Researcher: The target is a cupin type-2 domain-containing protein from Trametes, possibly just one domain of it, and the binder is an antibody Fv.

Target: MARFQPNTQPPKGFAIFRNIQELASESDKFRRVVWTGTHSQFVIMTVPVGGEIGQETHTVDQHLFFLSGKGQAIQDGTQTNEIHPGDLVIVPAGTLHNFKNLGPTPLIVATIYAPAEHKADTVHDSLEQGEKLEEEGKDEPPSWAKAK

Starting Fv: VH: DVQLQESGPSLVKPSQTLSLTCSVTGDPRKVLVLSWIRKFPGNRLEYMGYVTLRGVTLYNPSLKSRISITRDTSKNQYYLDLNSVTTEDTATYYCANYKGKYWGQGTLVTVSA VL: DIVLTQSPATLSVTPGNSVSLSCRASQSIGTKLHWYQQKSHESPRLLIKYATLLLSGIPSRFSGSGSGTDFTLSINSVETEDFGMYFCQQSRNNPYTFGGGTKLEIK

Structure prediction before any mutation:
Amino acid sequence: MARFQPNTQPPKGFAIFRNIQELASESDKFRRVVWTGTHSQFVIMTVPVGGEIGQETHTVDQHLFFLSGKGQAIQDGTQTNEIHPGDLVIVPAGTLHNFKNLGPTPLIVATIYAPAEHKADTVHDSLEQGEKLEEEGKDEPPSWAKAK
Amino acid sequence: DVQLQESGPSLVKPSQTLSLTCSVTGDPRKVLVLSWIRKFPGNRLEYMGYVTLRGVTLYNPSLKSRISITRDTSKNQYYLDLNSVTTEDTATYYCANYKGKYWGQGTLVTVSA
Amino acid sequence: DIVLTQSPATLSVTPGNSVSLSCRASQSIGTKLHWYQQKSHESPRLLIKYATLLLSGIPSRFSGSGSGTDFTLSINSVETEDFGMYFCQQSRNNPYTFGGGTKLEIK
């Protein structure tokens, strides 16, 4: 099992993550921040069977690379598209969005926020736990990684 | 730390358009999707619809022919227009962020001849 | 439309006692049920989202439970500031809908 050691200080060089499909599959957490830079943040997510990422909007762009499972992208609460392994969805800042797991297996996602959206060492066990931490102000990105 | 405030006329005549403004001050990142809700006499609440930061709307189907929710990003203001009002539209009107944490104070609008 | 039925319509309680307020949905809404408090001349105040998640700043005597069609808001040891109206709201389907409310009043 790969060890997850997210950086909490600005990175000083490039980082290499070998075989991101295997890396993402080793985490069973709903959300796990892997790496945070001054301009972007790499996060992996596991959405359980019957689950969803949650309807939300944010002030940053998000790229979602779907690695395994079958999903549904929902734009603005109304427009839907089926999502399959190998697909990329790009959510521009300000877009109301959600992603649901439609399949019988976990939906595995590698995602990049630009700039960072989450605390540098965030781990959310579930959608509900993550929402609680965000409500409590306990999931803010580092000051050196915040949107300007 | 965000504040919402409704403004507009308190009295509107039947068949006219009810027009309200929601002004947002403070952290704009707290209000990315803005909703309008109204409370009728007798404590019945109705969700009217929302507008997203990108200008996309979702309306309660019962109001779809009469409602318009819009925004002006340069003023941090959101607008509700409800056409062809009747006395049945008498209510206290609220703006709120989509997730429901931040609400305006509400404004009573009476529709009466 | 998803109909939310709240019961009882009025609940009289002596401060210090505990109460439970019911909200029933006409079809399953999963956990997409939220609870609001509204006191006279005030705006609604969100207490609980997603059936069980207590918002920051809301006293711990408030709790929520349930999923699917049956939901409960519980207040342990009611205080005088708790009297007012309580509404449930679903966010599963458009139009989002509110329950008819429960009035919590002093006995």

What is the site like?

Modeller: Numbering each chain sequentially, VH covers target loops around T57, D76 and G94, plus the strand residue L96. VL meets target E52, K100 and an acidic helix bearing E131 and E135. All structures and binding outcomes here are computed, not measured.

Researcher: Is the mutant with VH Y50S and VL K32H better, worse or the same as the start?

Modeller: Far worse, by prediction. Originally, VH Y50 in CDR-H2 hydrogen-bonds to the target's D76 backbone and rests against its L96, while VL K32 in CDR-L1 forms a salt bridge with target E52. The mutant cannot be placed reliably. Both shorter side chains plausibly forfeit these contacts, but their effects can't be separated. The start remains the template, meaning the best design so far.

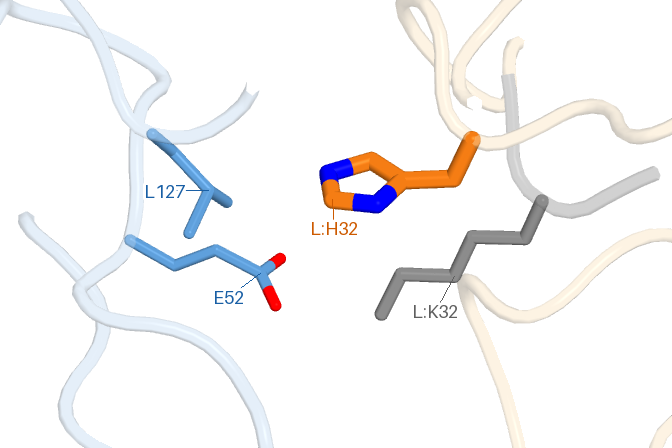
VL K32H is shown with the old side chain gray, the new one orange, and target E52 and L127 blue. These views use one predicted model apiece and draw its polar contacts as dashes; only those that persist from model to model count as bonds in the text.

Researcher: How does binding shift, if at all, with VH V56K and K99H?

Modeller: Predicted binding shifts sharply downward. In the template, VH V56 lies against target D76, and VH K99 in CDR-H3 grazes target E56. Lysine near aspartate sounds attractive, but no dependable pose emerges to show a pairing. Neither substitution is kept.

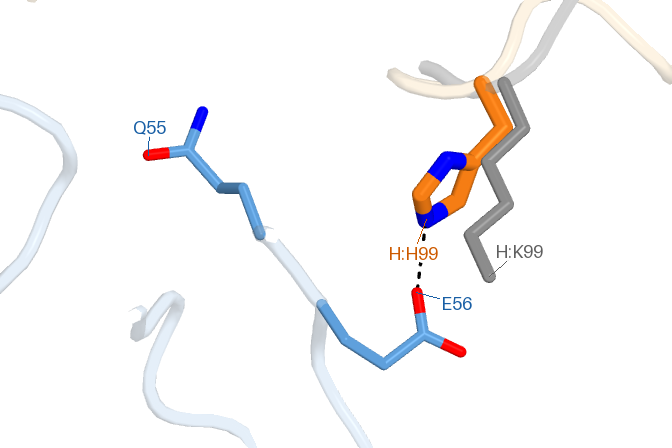
VH K99H is shown with target Q55 and E56.

Researcher: Is binding gained or reduced with VH V33S and L53T?

Modeller: Greatly reduced, the prediction says. VH V33 in CDR-H1 brushes target T57 and L96, and VH L53 in CDR-H2 covers target G94. Smaller, polar side chains may give up useful nonpolar surface, though the mutant's placement is too uncertain to tell. The template stands.

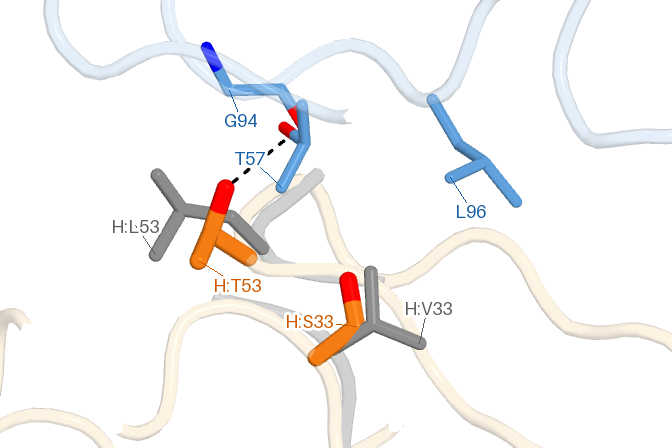
VH L53T and V33S are shown with target T57, G94 and L96.

Researcher: Is VH R54G better, worse or the same?

Modeller: It is predicted to be worse. The CDR-H2 arginine lies along target G94 and T95, whereas the mutant has no trustworthy pose. Glycine removes that side chain and may also loosen the loop, so it is dropped.

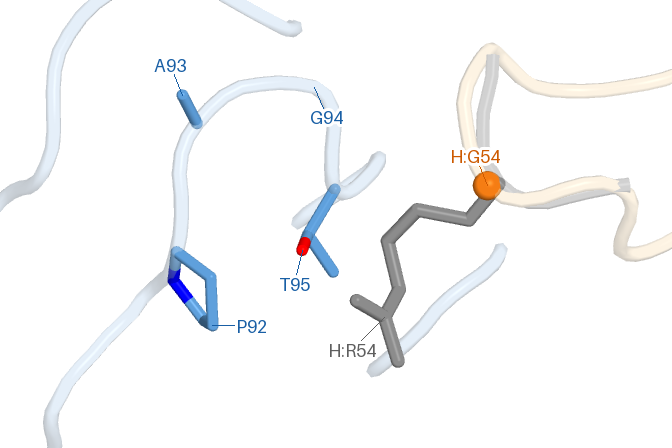
VH R54G is shown with target P92, A93, G94 and T95.

Researcher: Does binding shift with VH V56A?

Modeller: Modelled binding shifts upward. Alanine sits against target D76 just as valine does, so the contacts don't explain the gain. Perhaps a smaller group fits more easily beside the carboxylate. This mutant becomes the template.

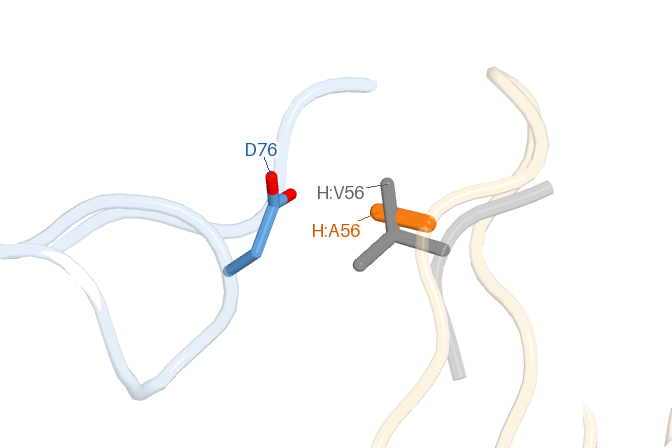
VH V56A is shown with target D76.

Researcher: Is binding gained or reduced with VH T52I and L58W?

Modeller: Expected binding is greatly reduced. These CDR-H2 positions keep their partners, target L96 and T78 respectively, but VL S56 loses its hydrogen bonds to target E135. The added bulk may tilt the Fv and disturb its hold on the helix. Both are discarded.

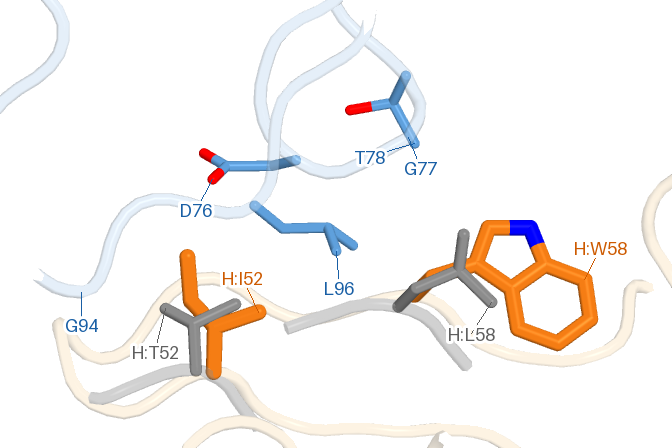
VH T52I and L58W are shown with target D76, T78 and L96.

Researcher: How does a mutant combining VH L32S and V33T with VL S56Y and Y96L compare with the template?

Modeller: It is predicted to bind worse. In CDR-H1, VH L32 spans target T57, H58 and T59, while serine keeps only T57. VH T33 merely skims target T57 and L96, where valine sits snugly. VL Y56 gives up the hydrogen bonds to target E135, and VL L96 loses the tyrosine's bond to target Q55. New contacts, including a hydrogen bond from VL Y50 to target E131, apparently don't compensate. None is carried forward.

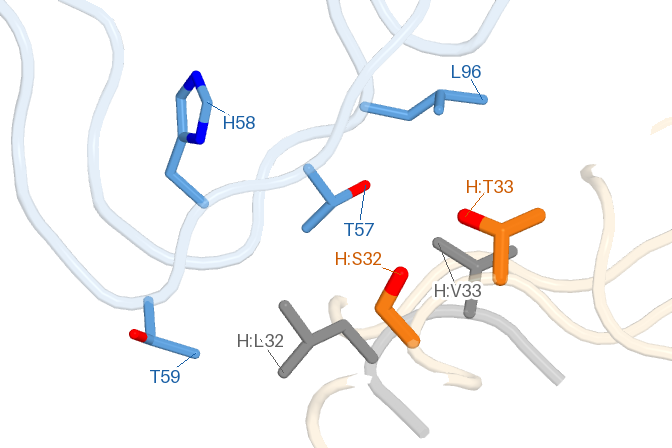
VH L32S and V33T are shown with target T57, H58, T59 and L96.

Researcher: How does binding shift, if at all, with VH T52V?

Modeller: Predicted binding hardly shifts. Valine resembles threonine in shape and still meets target L96, although VH L53 loses touch with target G94. The hydroxyl seems dispensable, but the template keeps threonine.

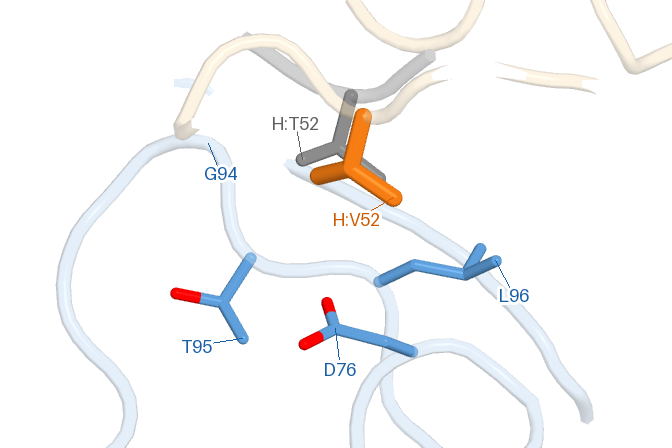
VH T52V is shown with target D76, G94, T95 and L96.

Researcher: Is binding gained or reduced with VH R54H?

Modeller: Gained, by prediction. In the current template, arginine contacts target P92 and G94 and hydrogen-bonds to the A93 backbone. Histidine keeps that bond and lies against target G94 and T95. A compact ring may serve this loop with less flexibility to lose. It joins the template.

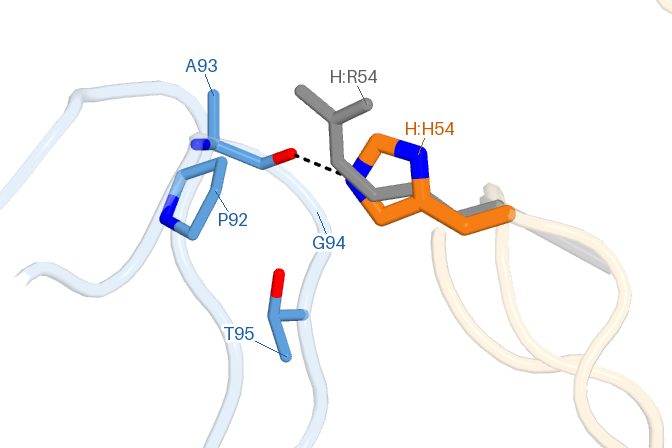
VH R54H is shown with target P92, A93, G94 and T95.

Researcher: Is the mutant with VL L53I and R92E better, worse or the same?

Modeller: Better, as modelled. In CDR-L2, leucine contacts target E131 and K132, while isoleucine contacts E128 and E131. In CDR-L3, glutamate replaces a positive charge near target K100, plausibly easing repulsion, though it only grazes that lysine. VL K49 gains contact with target E135, while VL Y50 draws back from target E131 and VL S56 loses its bond to the E135 backbone. Both substitutions enter the template, with the credit unresolved.

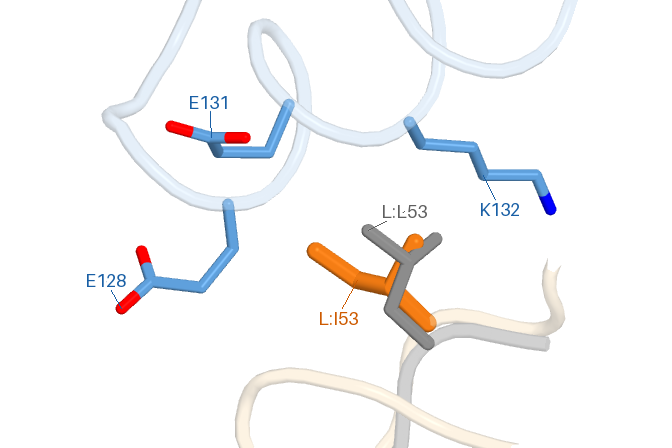
VL L53I is shown with target E128, E131 and K132.

Researcher: Does binding shift with VH T52I and L58V plus VL Y50L and L54E?

Modeller: Computed binding shifts downward. VH I52 adds target L96 to threonine's contact with D76, and VH V58 still meets target T78. VL L50 sits more firmly on target E131, while VL E54, like the leucine, just reaches target E135. VL E92 gains a salt bridge to target K100, but VH A56 leaves target D76 and VH K99 loses its bond to the target's Q55 backbone. Those losses, or extra negative charge by the acidic helix, may outweigh the gains. The template is unchanged.

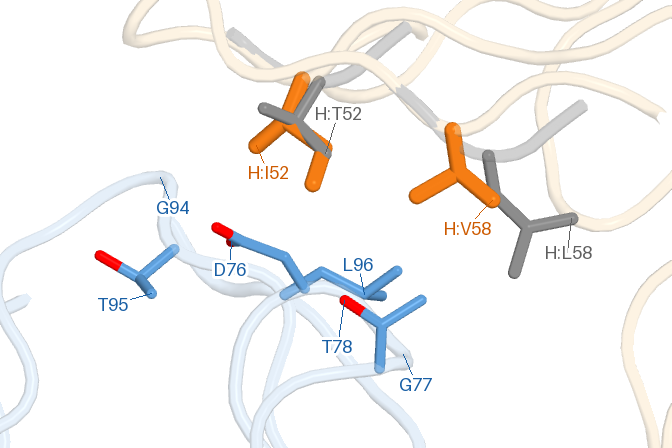
VH T52I and L58V are shown with target D76, T78 and L96.

Researcher: Is binding gained or reduced with VH Y50F?

Modeller: Reduced, in the prediction. The ring still rests on target L96, but without the hydroxyl it cannot bond to the D76 backbone. VH K99 also loses its bond to target Q55, while VH V33 and L58 gain contacts with target T57 and G77. This lone substitution suggests the hydroxyl matters, and tyrosine stays.

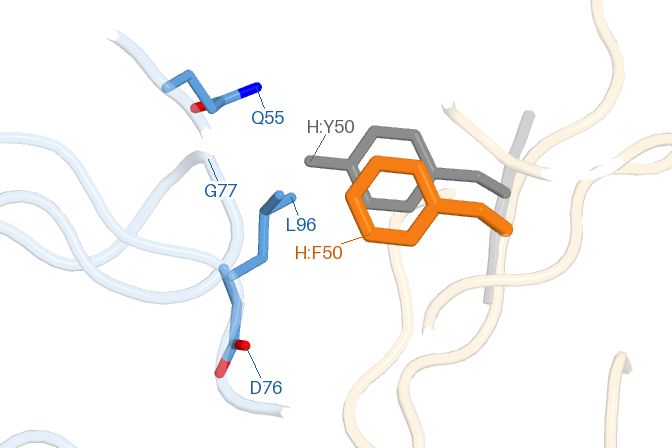
VH Y50F is shown with target Q55, D76, G77 and L96.

Researcher: Is VH T52K with VL S56D better, worse or the same?

Modeller: The prediction is far worse. In the template, VH T52 touches target D76 and VL S56 hydrogen-bonds to target E135. The mutant finds no convincing placement. Lysine may be too long, and aspartate may repel the glutamate. Neither is retained.

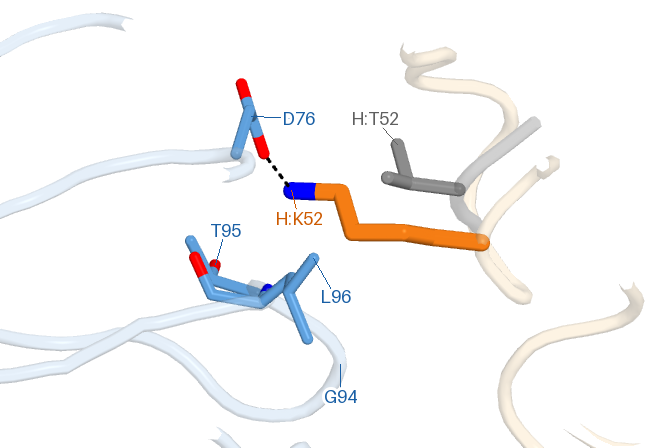
VH T52K is shown with target D76, G94, T95 and L96.

Researcher: How does binding shift, if at all, with VH L53F and Y98L plus VL G30K and S56I?

Modeller: Predicted binding shifts upward. VH F53 covers target G94 as leucine does, perhaps helped by a flat ring against glycine. VH L98 in CDR-H3 keeps target L96 but gives up tyrosine's contact and hydrogen bond with Q55. VL I56 retains the bond from its own backbone to target E135, trading serine's side-chain bond for packing against E135 and E136. VL K30 puts a like charge near target K100, where glycine has no steady contact, and VL E92 now lies near target E52. Improved packing may outweigh these costs, though no substitution is isolated. All four join the template.

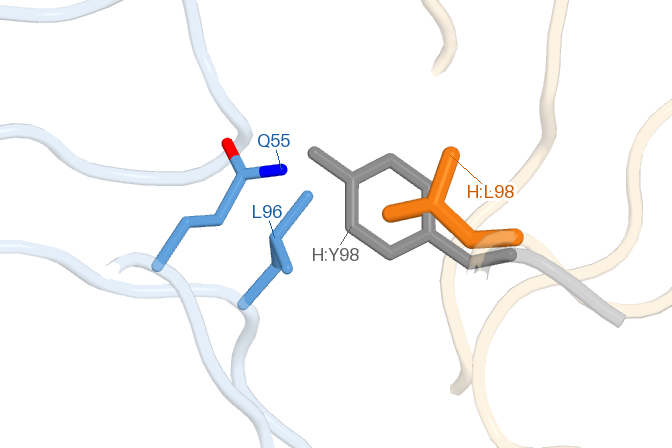
VH Y98L is shown with target Q55 and L96.

Researcher: Which design is best overall?

Modeller: That one, predicted to bind far better than the start, with a confidently modelled interface. It carries VH L53F, R54H, V56A and Y98L, and VL G30K, L53I, S56I and R92E.

Final Fv: VH: DVQLQESGPSLVKPSQTLSLTCSVTGDPRKVLVLSWIRKFPGNRLEYMGYVTFHGATLYNPSLKSRISITRDTSKNQYYLDLNSVTTEDTATYYCANLKGKYWGQGTLVTVSA VL: DIVLTQSPATLSVTPGNSVSLSCRASQSIKTKLHWYQQKSHESPRLLIKYATILLIGIPSRFSGSGSGTDFTLSINSVETEDFGMYFCQQSENNPYTFGGGTKLEIK

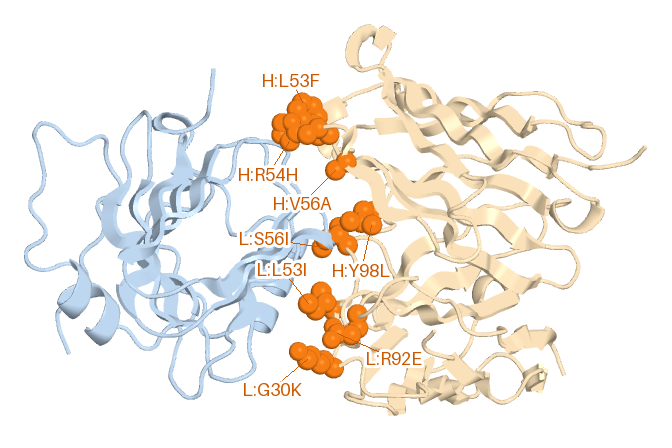
The final complex is shown with the target pale blue, the binder pale orange, and side chains that differ from the start as orange spheres.

Researcher: What does this target want from a binder?

Modeller: The predictions favor a closely fitted CDR-H2. That means tyrosine at VH 50 for the target's D76 backbone and L96, threonine or valine at VH 52, a hydrophobic group at VH 53 over target G94, histidine at VH 54 for target A93 and T95, and alanine at VH 56. VH V33 and L98 also surround target L96, while VH L32 and L58 cover target T57 and T78.

On VL, the favored design meets the helix with Y50, I53, L55 and I56, the last bonding through its backbone to target E135. VL K32 and K49 form salt bridges with target E52 and E135, and VL Y96 hydrogen-bonds to target Q55.

The predictions argue against removing the VH Y50 hydroxyl or putting glycine at VH 54. Less certainly, since these come in combinations, they disfavor lysine at VH 52 or 56, extra bulk at VH 52 and 58, small polar residues at VH 32 and 33, and acidic residues facing target E135.